# Fitting a minibinder to a Nostoc Knr4/Smi1-like protein

The target is a Knr4/Smi1-like domain-containing protein from an unclassified Nostoc, possibly just one domain of it: MNDRENIQQYFRNLLEIIENQRPGYIALLKEGLLDDEIQNSITTHPIPEGLMAIYSCVKGYDLEIPKNFDFPTYLLPGYDLIQIDKVDSVINRLQNVHKNPDCWGWQPDMIPFLYGSGGDYYCVRTLSDDRSVVWTPKDDVLYIICQNIKDFILIVTECYKKEMLIFWMKIDIWNVIMI

The starting binder is a 72-residue miniprotein with three helices: MTKEELEAEVYEEMARRALEFMKEEGVEDPEEIEETLEFYRKAAKELVDKIEDLSDYGKRAVIRFLFLLAKR

Co-folded model of the target and the binder:
């Protein structure tokens, strides 16, 4: 099985784990796309194999659908998988925003794939020697998460399997409630 | 790194963040502060117990990721 097919299998496994915890999640993300469809949707950068693998499995979450408390849409708490047909518009918006002189982390080689409502993103780099997954806070420098999308999928999968994301959200809520 | 050393490292980071947040919110009651720190001692133990079966690399990757996920 080639590297793309391995990443696809890892991502399908993650999707099934989430689906077991939140029935209906996969349907929310819609059907995956053919390679030509993905390549025609993101026109600004060469697309890393890991991102091709993700969008071959699902189209993504339509960011225009209003949030519903009873219907968790996230891949990570607070972060939705960006529907492929919106990725170029997100790139264009980020490129048009002037960087804060001290703390803006956006760089033009990045493809965003997770959207945070606070104006932050998880992105993958598109350099020949750097396919890192990074987090780009709105008003801070970028943070490197891991070396590639394959590792990212595996990290997130472990977090779901061990129920760490629910645990982590409870810790965050505890501070708000108790303080 | 031993399990106990990892647990202490996780707790120290949780406590640092919790103390900073309580300072920003004006929490000064020593009993309330100690209750919060005890909550995070338990949370750090639970987290480290959950990841015990991962490699040293996998443990660090998950811990680093979770702390970045909580950063605003």
């Amino acid at each position: 099985m080639n590297d793309r097919e391995n990443i696809q299998q890892y991502f399908r496994n993650l999707l099934e784990i989430i689906e077991n915890q939140r029935p209906g999640y996969i349907a929310l993300l819609k059907e995956g796309l053919l390679d030509d469809e993905i390549q025609n949707s993101i026109t600004t950068h060469p697309i890393p194999e890991g991102l091709m693998a993700i969008y071959s499995c699902v189209k993504g979450y339509d960011l225009e659908i209003p949030k519903n408390f009873d219907f968790p849409t996230y891949l990570l708490p607070g972060y939705d998988l960006i529907q492929i047909d919106k990725v170029d518009s997100v790139i264009n918006r980020l490129q048009n925003v002037h960087k804060n002189p001290d703390c803006w982390g956006w760089q033009p080689d990045m493809i965003p794939f997770l959207y945070g409502s606070g104006g932050d993103y998880y992105c993958v780099r598109t350099l020949s020697d750097d396919r890192s997954v990074v987090w780009t806070p709105k008003d801070d420098v970028l943070y490197i998460i891991c070396q590639n999308i394959k590792d990212f999928i595996l990290i997130v999968t472990e977090c779901y399997k061990k129920e760490m994301l629910i645990f982590w959200m409870k810790i965050d809520i505890w501070n708000v409630i108790m303080i | 790194m031993t399990k106990e050393e990892l647990e202490a490292e996780v707790y120290e980071e949780m406590a640092r963040r919790a103390l900073e947040f309580m300072k920003e919110e004006g929490v000064e009651d020593p009993e309330e502060i100690e209750e919060t720190l005890e909550f995070y001692r338990k949370a750090a133990k639970e987290l480290v117990d959950k990841i015990e079966d991962l490699s040293d690399y996998g443990k660090r990757a998950v811990i680093r990721f979770l702390f970045l996920l909580a950063k605003r």

The target's site is largely hydrophobic. Its helices supply I155, C159, M164, F167, W168 and a stretch running from I171 to M178, while neighbouring strands add W135, Y143 and I145. Among these lie the charged D140, D151, E158 and K162. Every residue numbered above 72 belongs to the target, and all mutations are in the binder.

The structures and outcomes here come from a computational model and have not been checked by experiment. Each mutant is compared with its parent, the best design up to that point.

## Helix 2 and the binder's loops

What is the expected affinity change for K50A?

Prediction: None to speak of. K50, in helix 2, lies against the target's M164 and hydrogen bonds to the backbone of K162. Alanine still touches M164, and its own backbone bonds to K162. The lysine's length and charge seem dispensable, but with no gain the parent stays.

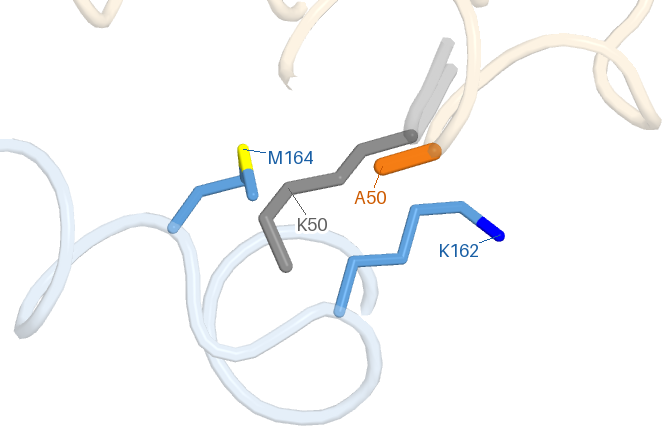
K50A beside the target's K162 and M164, with the old side chain in gray, the new one in orange and target residues in blue. The close-ups each come from a single predicted structure, whose polar contacts are dashed; the text counts only contacts that most of the models share.

Would D53W/K71V disrupt binding to the target?

Prediction: Yes, severely. In the parent, D53 in the loop after helix 2 forms a salt bridge with K162. At the binder's tail, K71 pairs with D140 and rests on W135 and Y143. The mutant gives up both charges and has no reliable modelled pose, so the blame cannot be divided between them.

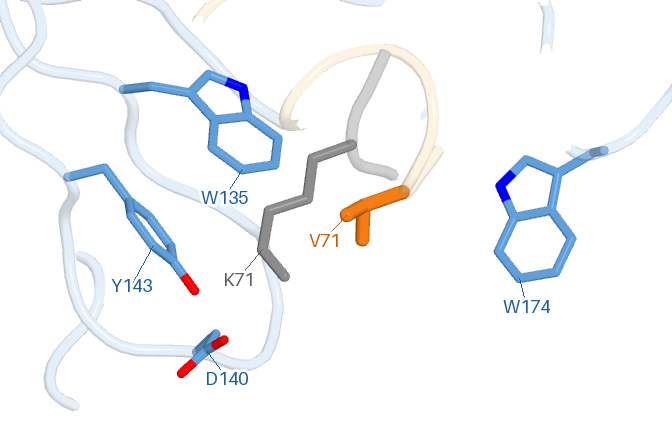
K71V with the target's W135, D140, Y143 and W174.

Is A43F a neutral change as far as binding goes?

Prediction: No, it's detrimental. A43 sits in helix 2 against the target's I171, and phenylalanine reaches F167 and W168 as well. Although these are suitably hydrophobic partners, the ring may be too bulky for the two surfaces to settle together.

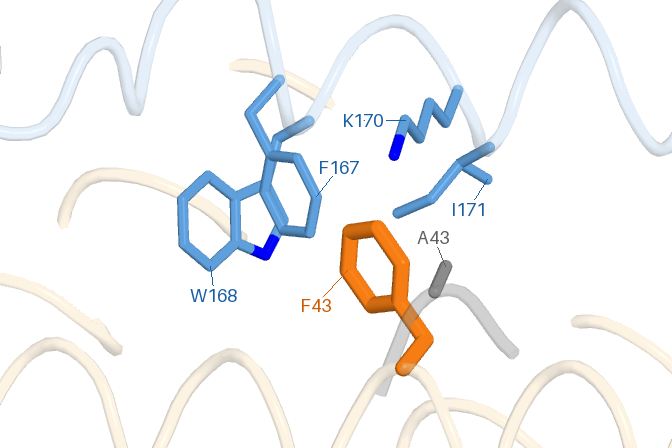
A43F with the target's F167, W168, K170 and I171.

Is I51Y/D53V expected to increase affinity for the target?

Prediction: No; a large decrease is expected. The model cannot place this mutant with any certainty. Tyrosine brings a large ring to where I51 meets M164, and valine cannot replace the salt bridge from D53 to K162. Either could be responsible, though this is another setback involving D53.

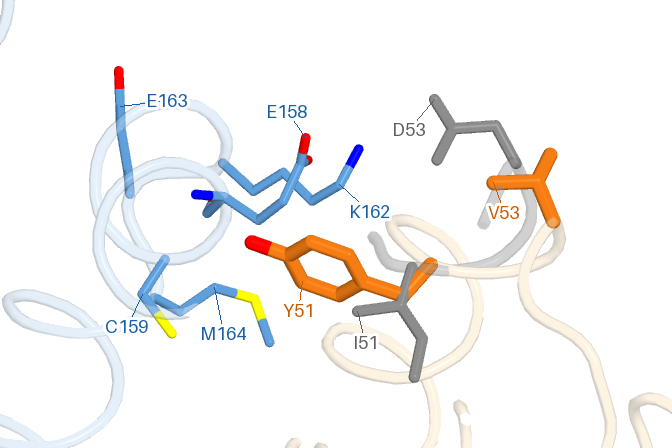
I51Y/D53V overlaid on the parent's pose, with the target's E158, C159, K162, E163 and M164.

What happens to the expected affinity with L54D?

Prediction: It falls sharply. L54, in the same loop as D53, nestles against the target's E158 and K162, and without it no dependable pose emerges. Charged side chains have greasy stems that a leucine can cover. Aspartate probably loses that packing while bringing a negative charge close to E158.

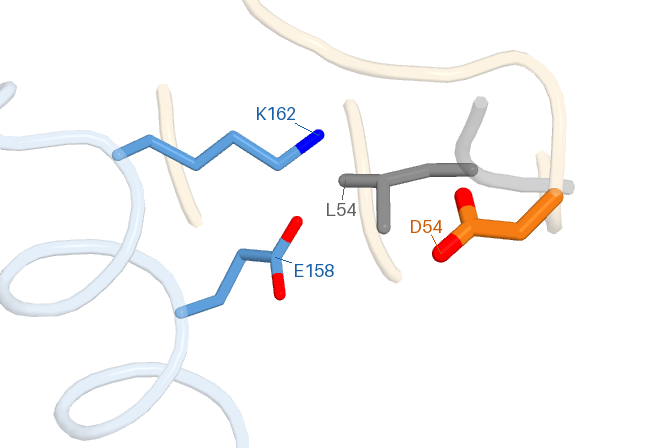
L54D beside the target's E158 and K162.

## Along helices 2 and 3

Would T36R/Y40F interfere with binding?

Prediction: No, binding looks undisturbed. In helix 2, R36 trades threonine's contact with W174 for contacts with M178 and I179, including a hydrogen bond to the M178 backbone. F40 stays on I171 but loses tyrosine's hydrogen bond to N175. Gains and losses may cancel, and the parent is kept. The salt bridge between K71 and D140 also disappears, which suggests it is not essential.

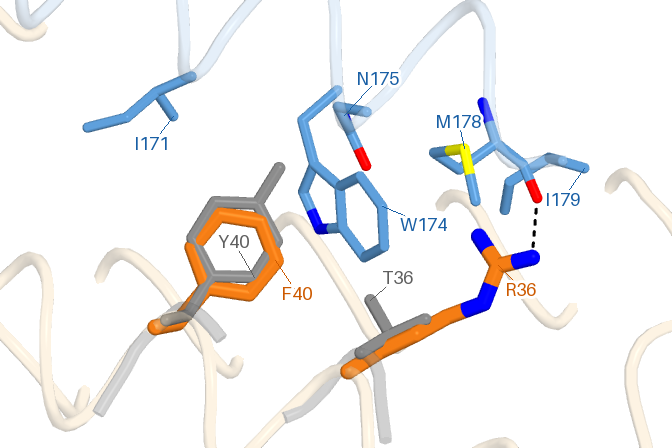
T36R/Y40F with the target's I171, W174, N175, M178 and I179.

Is L66K neutral for binding?

Prediction: Yes, about neutral. L66, in helix 3, contacts M164 and W168, and its backbone hydrogen bonds to W168. Lysine loses M164 and that bond, but lies along W168 and I171. Its long hydrocarbon stem may stand in for leucine well enough. The mutation is not carried forward.

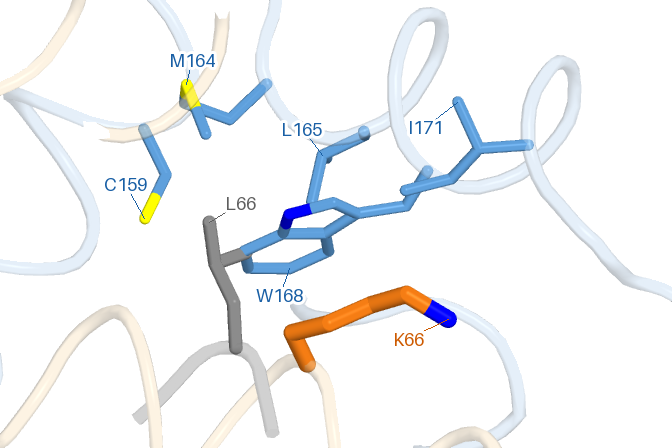
L66K among the target's C159, M164, L165, W168 and I171.

Should I51M increase the binder's affinity?

Prediction: No; little change is expected. Methionine meets the target's M164 just as isoleucine does at this end of helix 2. One medium-sized hydrophobic side chain appears to serve as well as the other, so I51 stays.

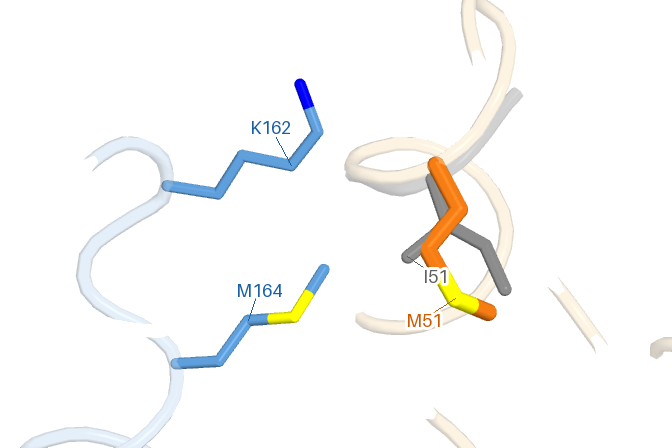
I51M next to the target's K162 and M164.

What is the expected affinity change for R64F?

Prediction: Essentially none. R64 reaches from helix 3 to hydrogen bond with the backbone of I144, in a target strand. Phenylalanine cannot make that bond and settles against Y143 and I145 instead. The strand seems to accept either a polar or a hydrophobic partner, and the parent is unchanged.

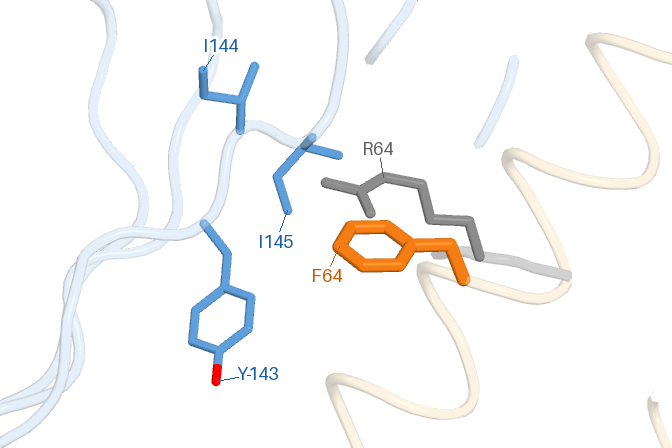
R64F with the target's Y143, I144 and I145.

## The target-facing side of helix 2

Would E32R disrupt binding?

Prediction: No, it enhances binding. E32 only grazes the target's M178, whereas arginine hydrogen bonds to the backbone of I177. Arginine can donate a hydrogen bond to a backbone carbonyl, which a charged glutamate cannot.

Contacts from the binder's helix 1 shift too: A18 gains I173, and F21 gains I173 and W174 while losing I179. F21 shifts similarly in the neutral L66K and R64F mutants, so the new bond is the likelier explanation. The E32R mutant becomes the parent.

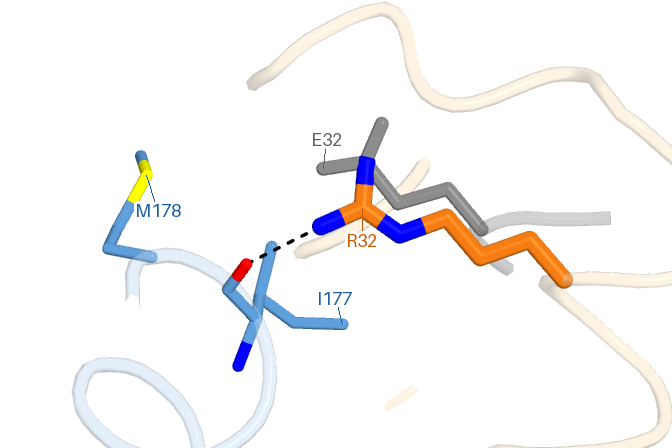
E32R beside the target's I177 and M178.

Is A43M a neutral change?

Prediction: No, it weakens binding. Methionine keeps alanine's contact with I171 and adds F167. A flexible side chain thus fares poorly where a rigid ring did too, which points to size as the problem. A43 is retained.

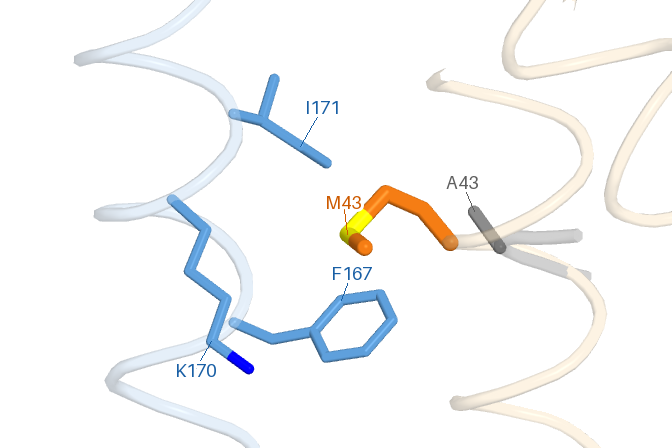
A43M with the target's F167, K170 and I171.

Is K50M expected to raise affinity?

Prediction: No; it should stay about the same. In this parent, K50 lies against both M164 and F167. Methionine keeps those contacts and, like alanine earlier, bonds to K162 through its own backbone. The positive charge again appears unnecessary, but the parent keeps its lysine.

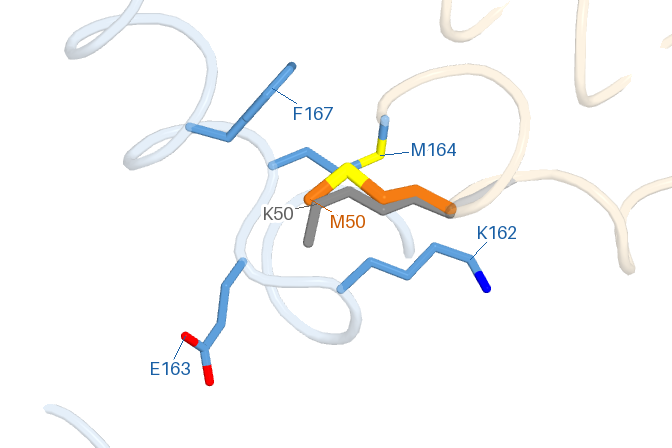
K50M with the target's K162, E163, M164 and F167.

## Helix 3 and the loop before it

How is affinity expected to change with Y57W/F67W?

Prediction: It decreases. Both positions are in helix 3. Y57 hydrogen bonds to the target's D151, while tryptophan merely touches it, and W67 contacts W168 as F67 did. The binder's A18 and F21 also lose their contacts with I173. The missing hydrogen bond is a plausible cost, but neither mutation is tested alone, and both are dropped.

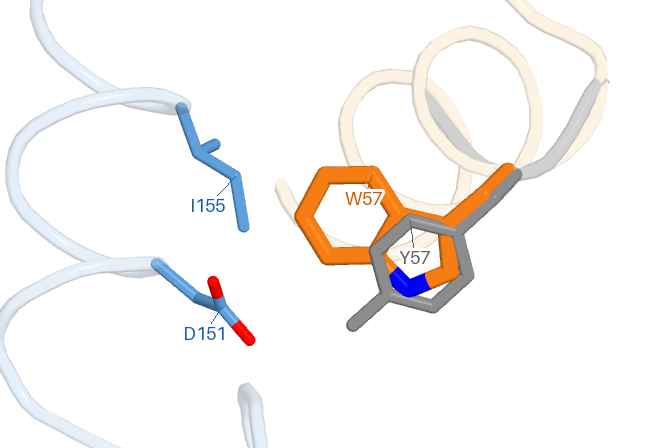
Y57W beside the target's D151 and I155.

Would D53R disrupt binding to the target?

Prediction: Yes, badly. The salt bridge to K162 is gone, and arginine finds no lasting partner on the target. The neighbouring L54 loses its contact with K162 as well. Placing a positive charge opposite a lysine probably unsettles this loop. The result also makes the loss of D53 a likely contributor in the earlier double mutants that replaced it.

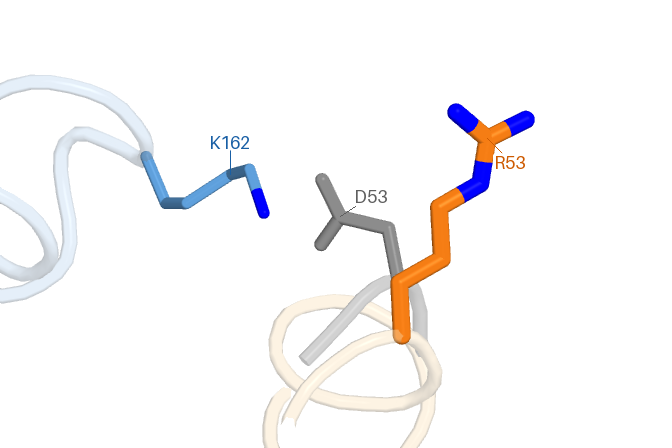
D53R with the target's K162.

## Around the target's M164, F167 and W168

Is L47A neutral as far as binding goes?

Prediction: No, it's beneficial. L47, in helix 2, touches M164, F167 and W168, while alanine keeps only F167. Elsewhere, the binder's I51 now reaches K162 and L66 reaches C159, although A70 loses its packing on W168. The contacts do not clearly explain the gain. Removing bulk may let helix 2 seat more comfortably, which would agree with the results one turn away at A43. L47A joins E32R in the parent.

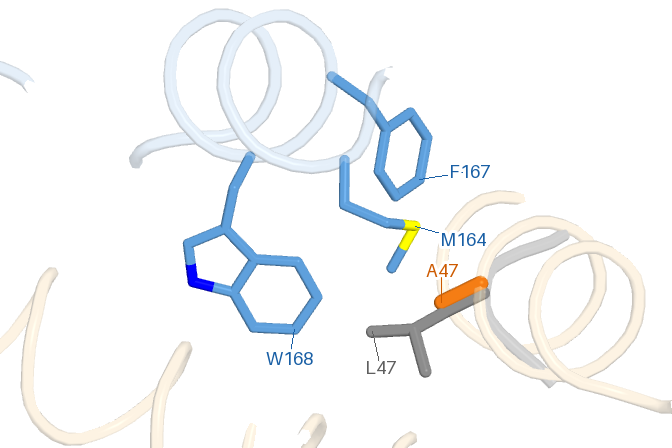
L47A facing the target's M164, F167 and W168.

Is K50M/A70S expected to increase affinity?

Prediction: Yes, an increase is expected. M50 keeps the contacts with M164 and F167 but lacks lysine's hydrogen bond to K162. At the end of helix 3, A70 only brushes W168, whereas serine hydrogen bonds to it, adding a polar contact with very little extra bulk.

It is tempting to credit the serine, since K50M alone was neutral. That comparison came before L47A, however, and A70S is never tested by itself. Both mutations are carried forward.

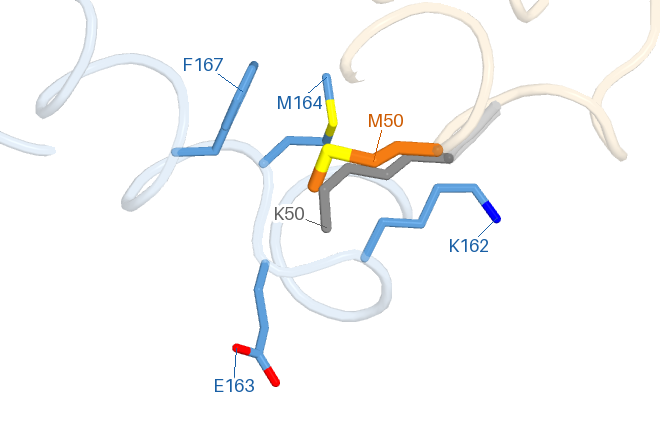
K50M with the target's K162, E163, M164 and F167.

What is the expected affinity change for L66R/R72K?

Prediction: A large decrease. The model finds no convincing way to dock this mutant. In the parent, L66 lies against C159, M164 and W168, while the terminal R72 has no consistent target contact. That casts suspicion on placing arginine's broad, charged tip in a hydrophobic patch. Still, lysine was tolerated at 66 in the starting design, so charge alone is not the explanation, and R72K cannot be ruled out. The parent stays.

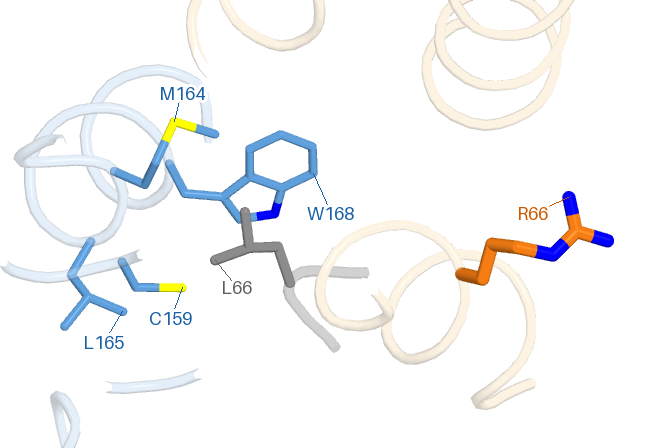
L66R overlaid on the parent's pose, with the target's C159, M164, L165 and W168.

Would F39W/M50F interfere with binding?

Prediction: Yes, drastically. In the parent, F39 contacts I171 and V176, and M50 contacts M164 and F167. Enlarging both leaves the binder without a trustworthy pose. Crowding along helix 2 is a reasonable guess, though either ring could be the cause. Neither is kept.

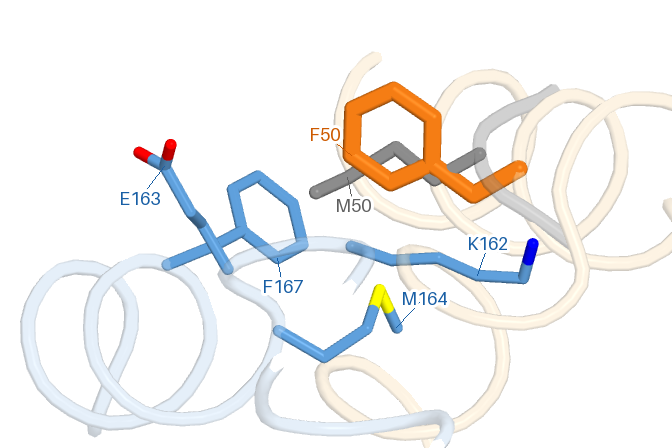
M50F overlaid on the parent's pose, with the target's K162, E163, M164 and F167.

## The interface as a whole

The best design is E32R/L47A/K50M/A70S. It is predicted to bind far better than the starting binder, and its interface is modelled with confidence.

Its sequence is: MTKEELEAEVYEEMARRALEFMKEEGVEDPERIEETLEFYRKAAKEAVDMIEDLSDYGKRAVIRFLFLLSKR

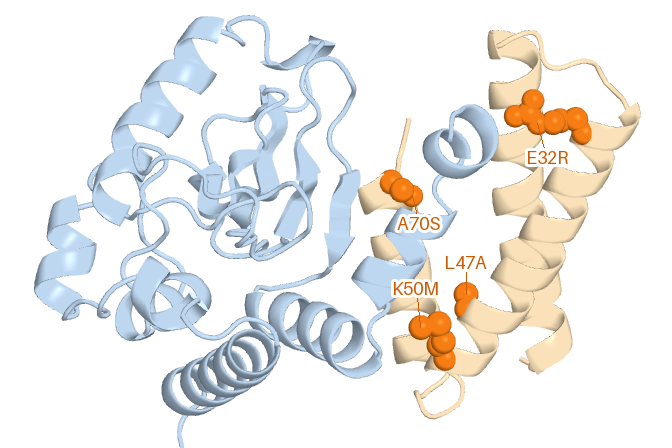
The final complex, with the target in pale blue, the binder in pale orange and the side chains that differ from the start as orange spheres.

The predictions favor a broad hydrophobic face with modest side chains in the middle of helix 2. Alanine is preferred at 43 and 47, opposite the target's I171, F167 and W168, even though larger residues touch more of the target. Position 50 accepts alanine, lysine or methionine, and 51 accepts isoleucine or methionine. In helix 3, L66 covers C159, M164 and W168. The binder's F21, F65 and L68 also make hydrophobic contacts, though no mutant probes them.

The loop after helix 2 looks particularly sensitive. The predictions favor aspartate at 53 to pair with the target's K162, and leucine at 54 to lie against E158 and K162.

Hydrogen bonds complete the modelled interface. Arginine at 32, reaching the backbone of I177, has the clearest support. Serine at 70, bonded to W168, is favored together with M50. Tyrosine at 57 is worth keeping for D151, whereas position 64 takes either arginine or phenylalanine.

The clearest things to avoid are bulk at 43, a positive charge at 53 and a negative charge at 54. Arginine at 66 and larger rings at 39, 50, 51, 57 or 67 also call for caution, although their predicted penalties come only from double mutants.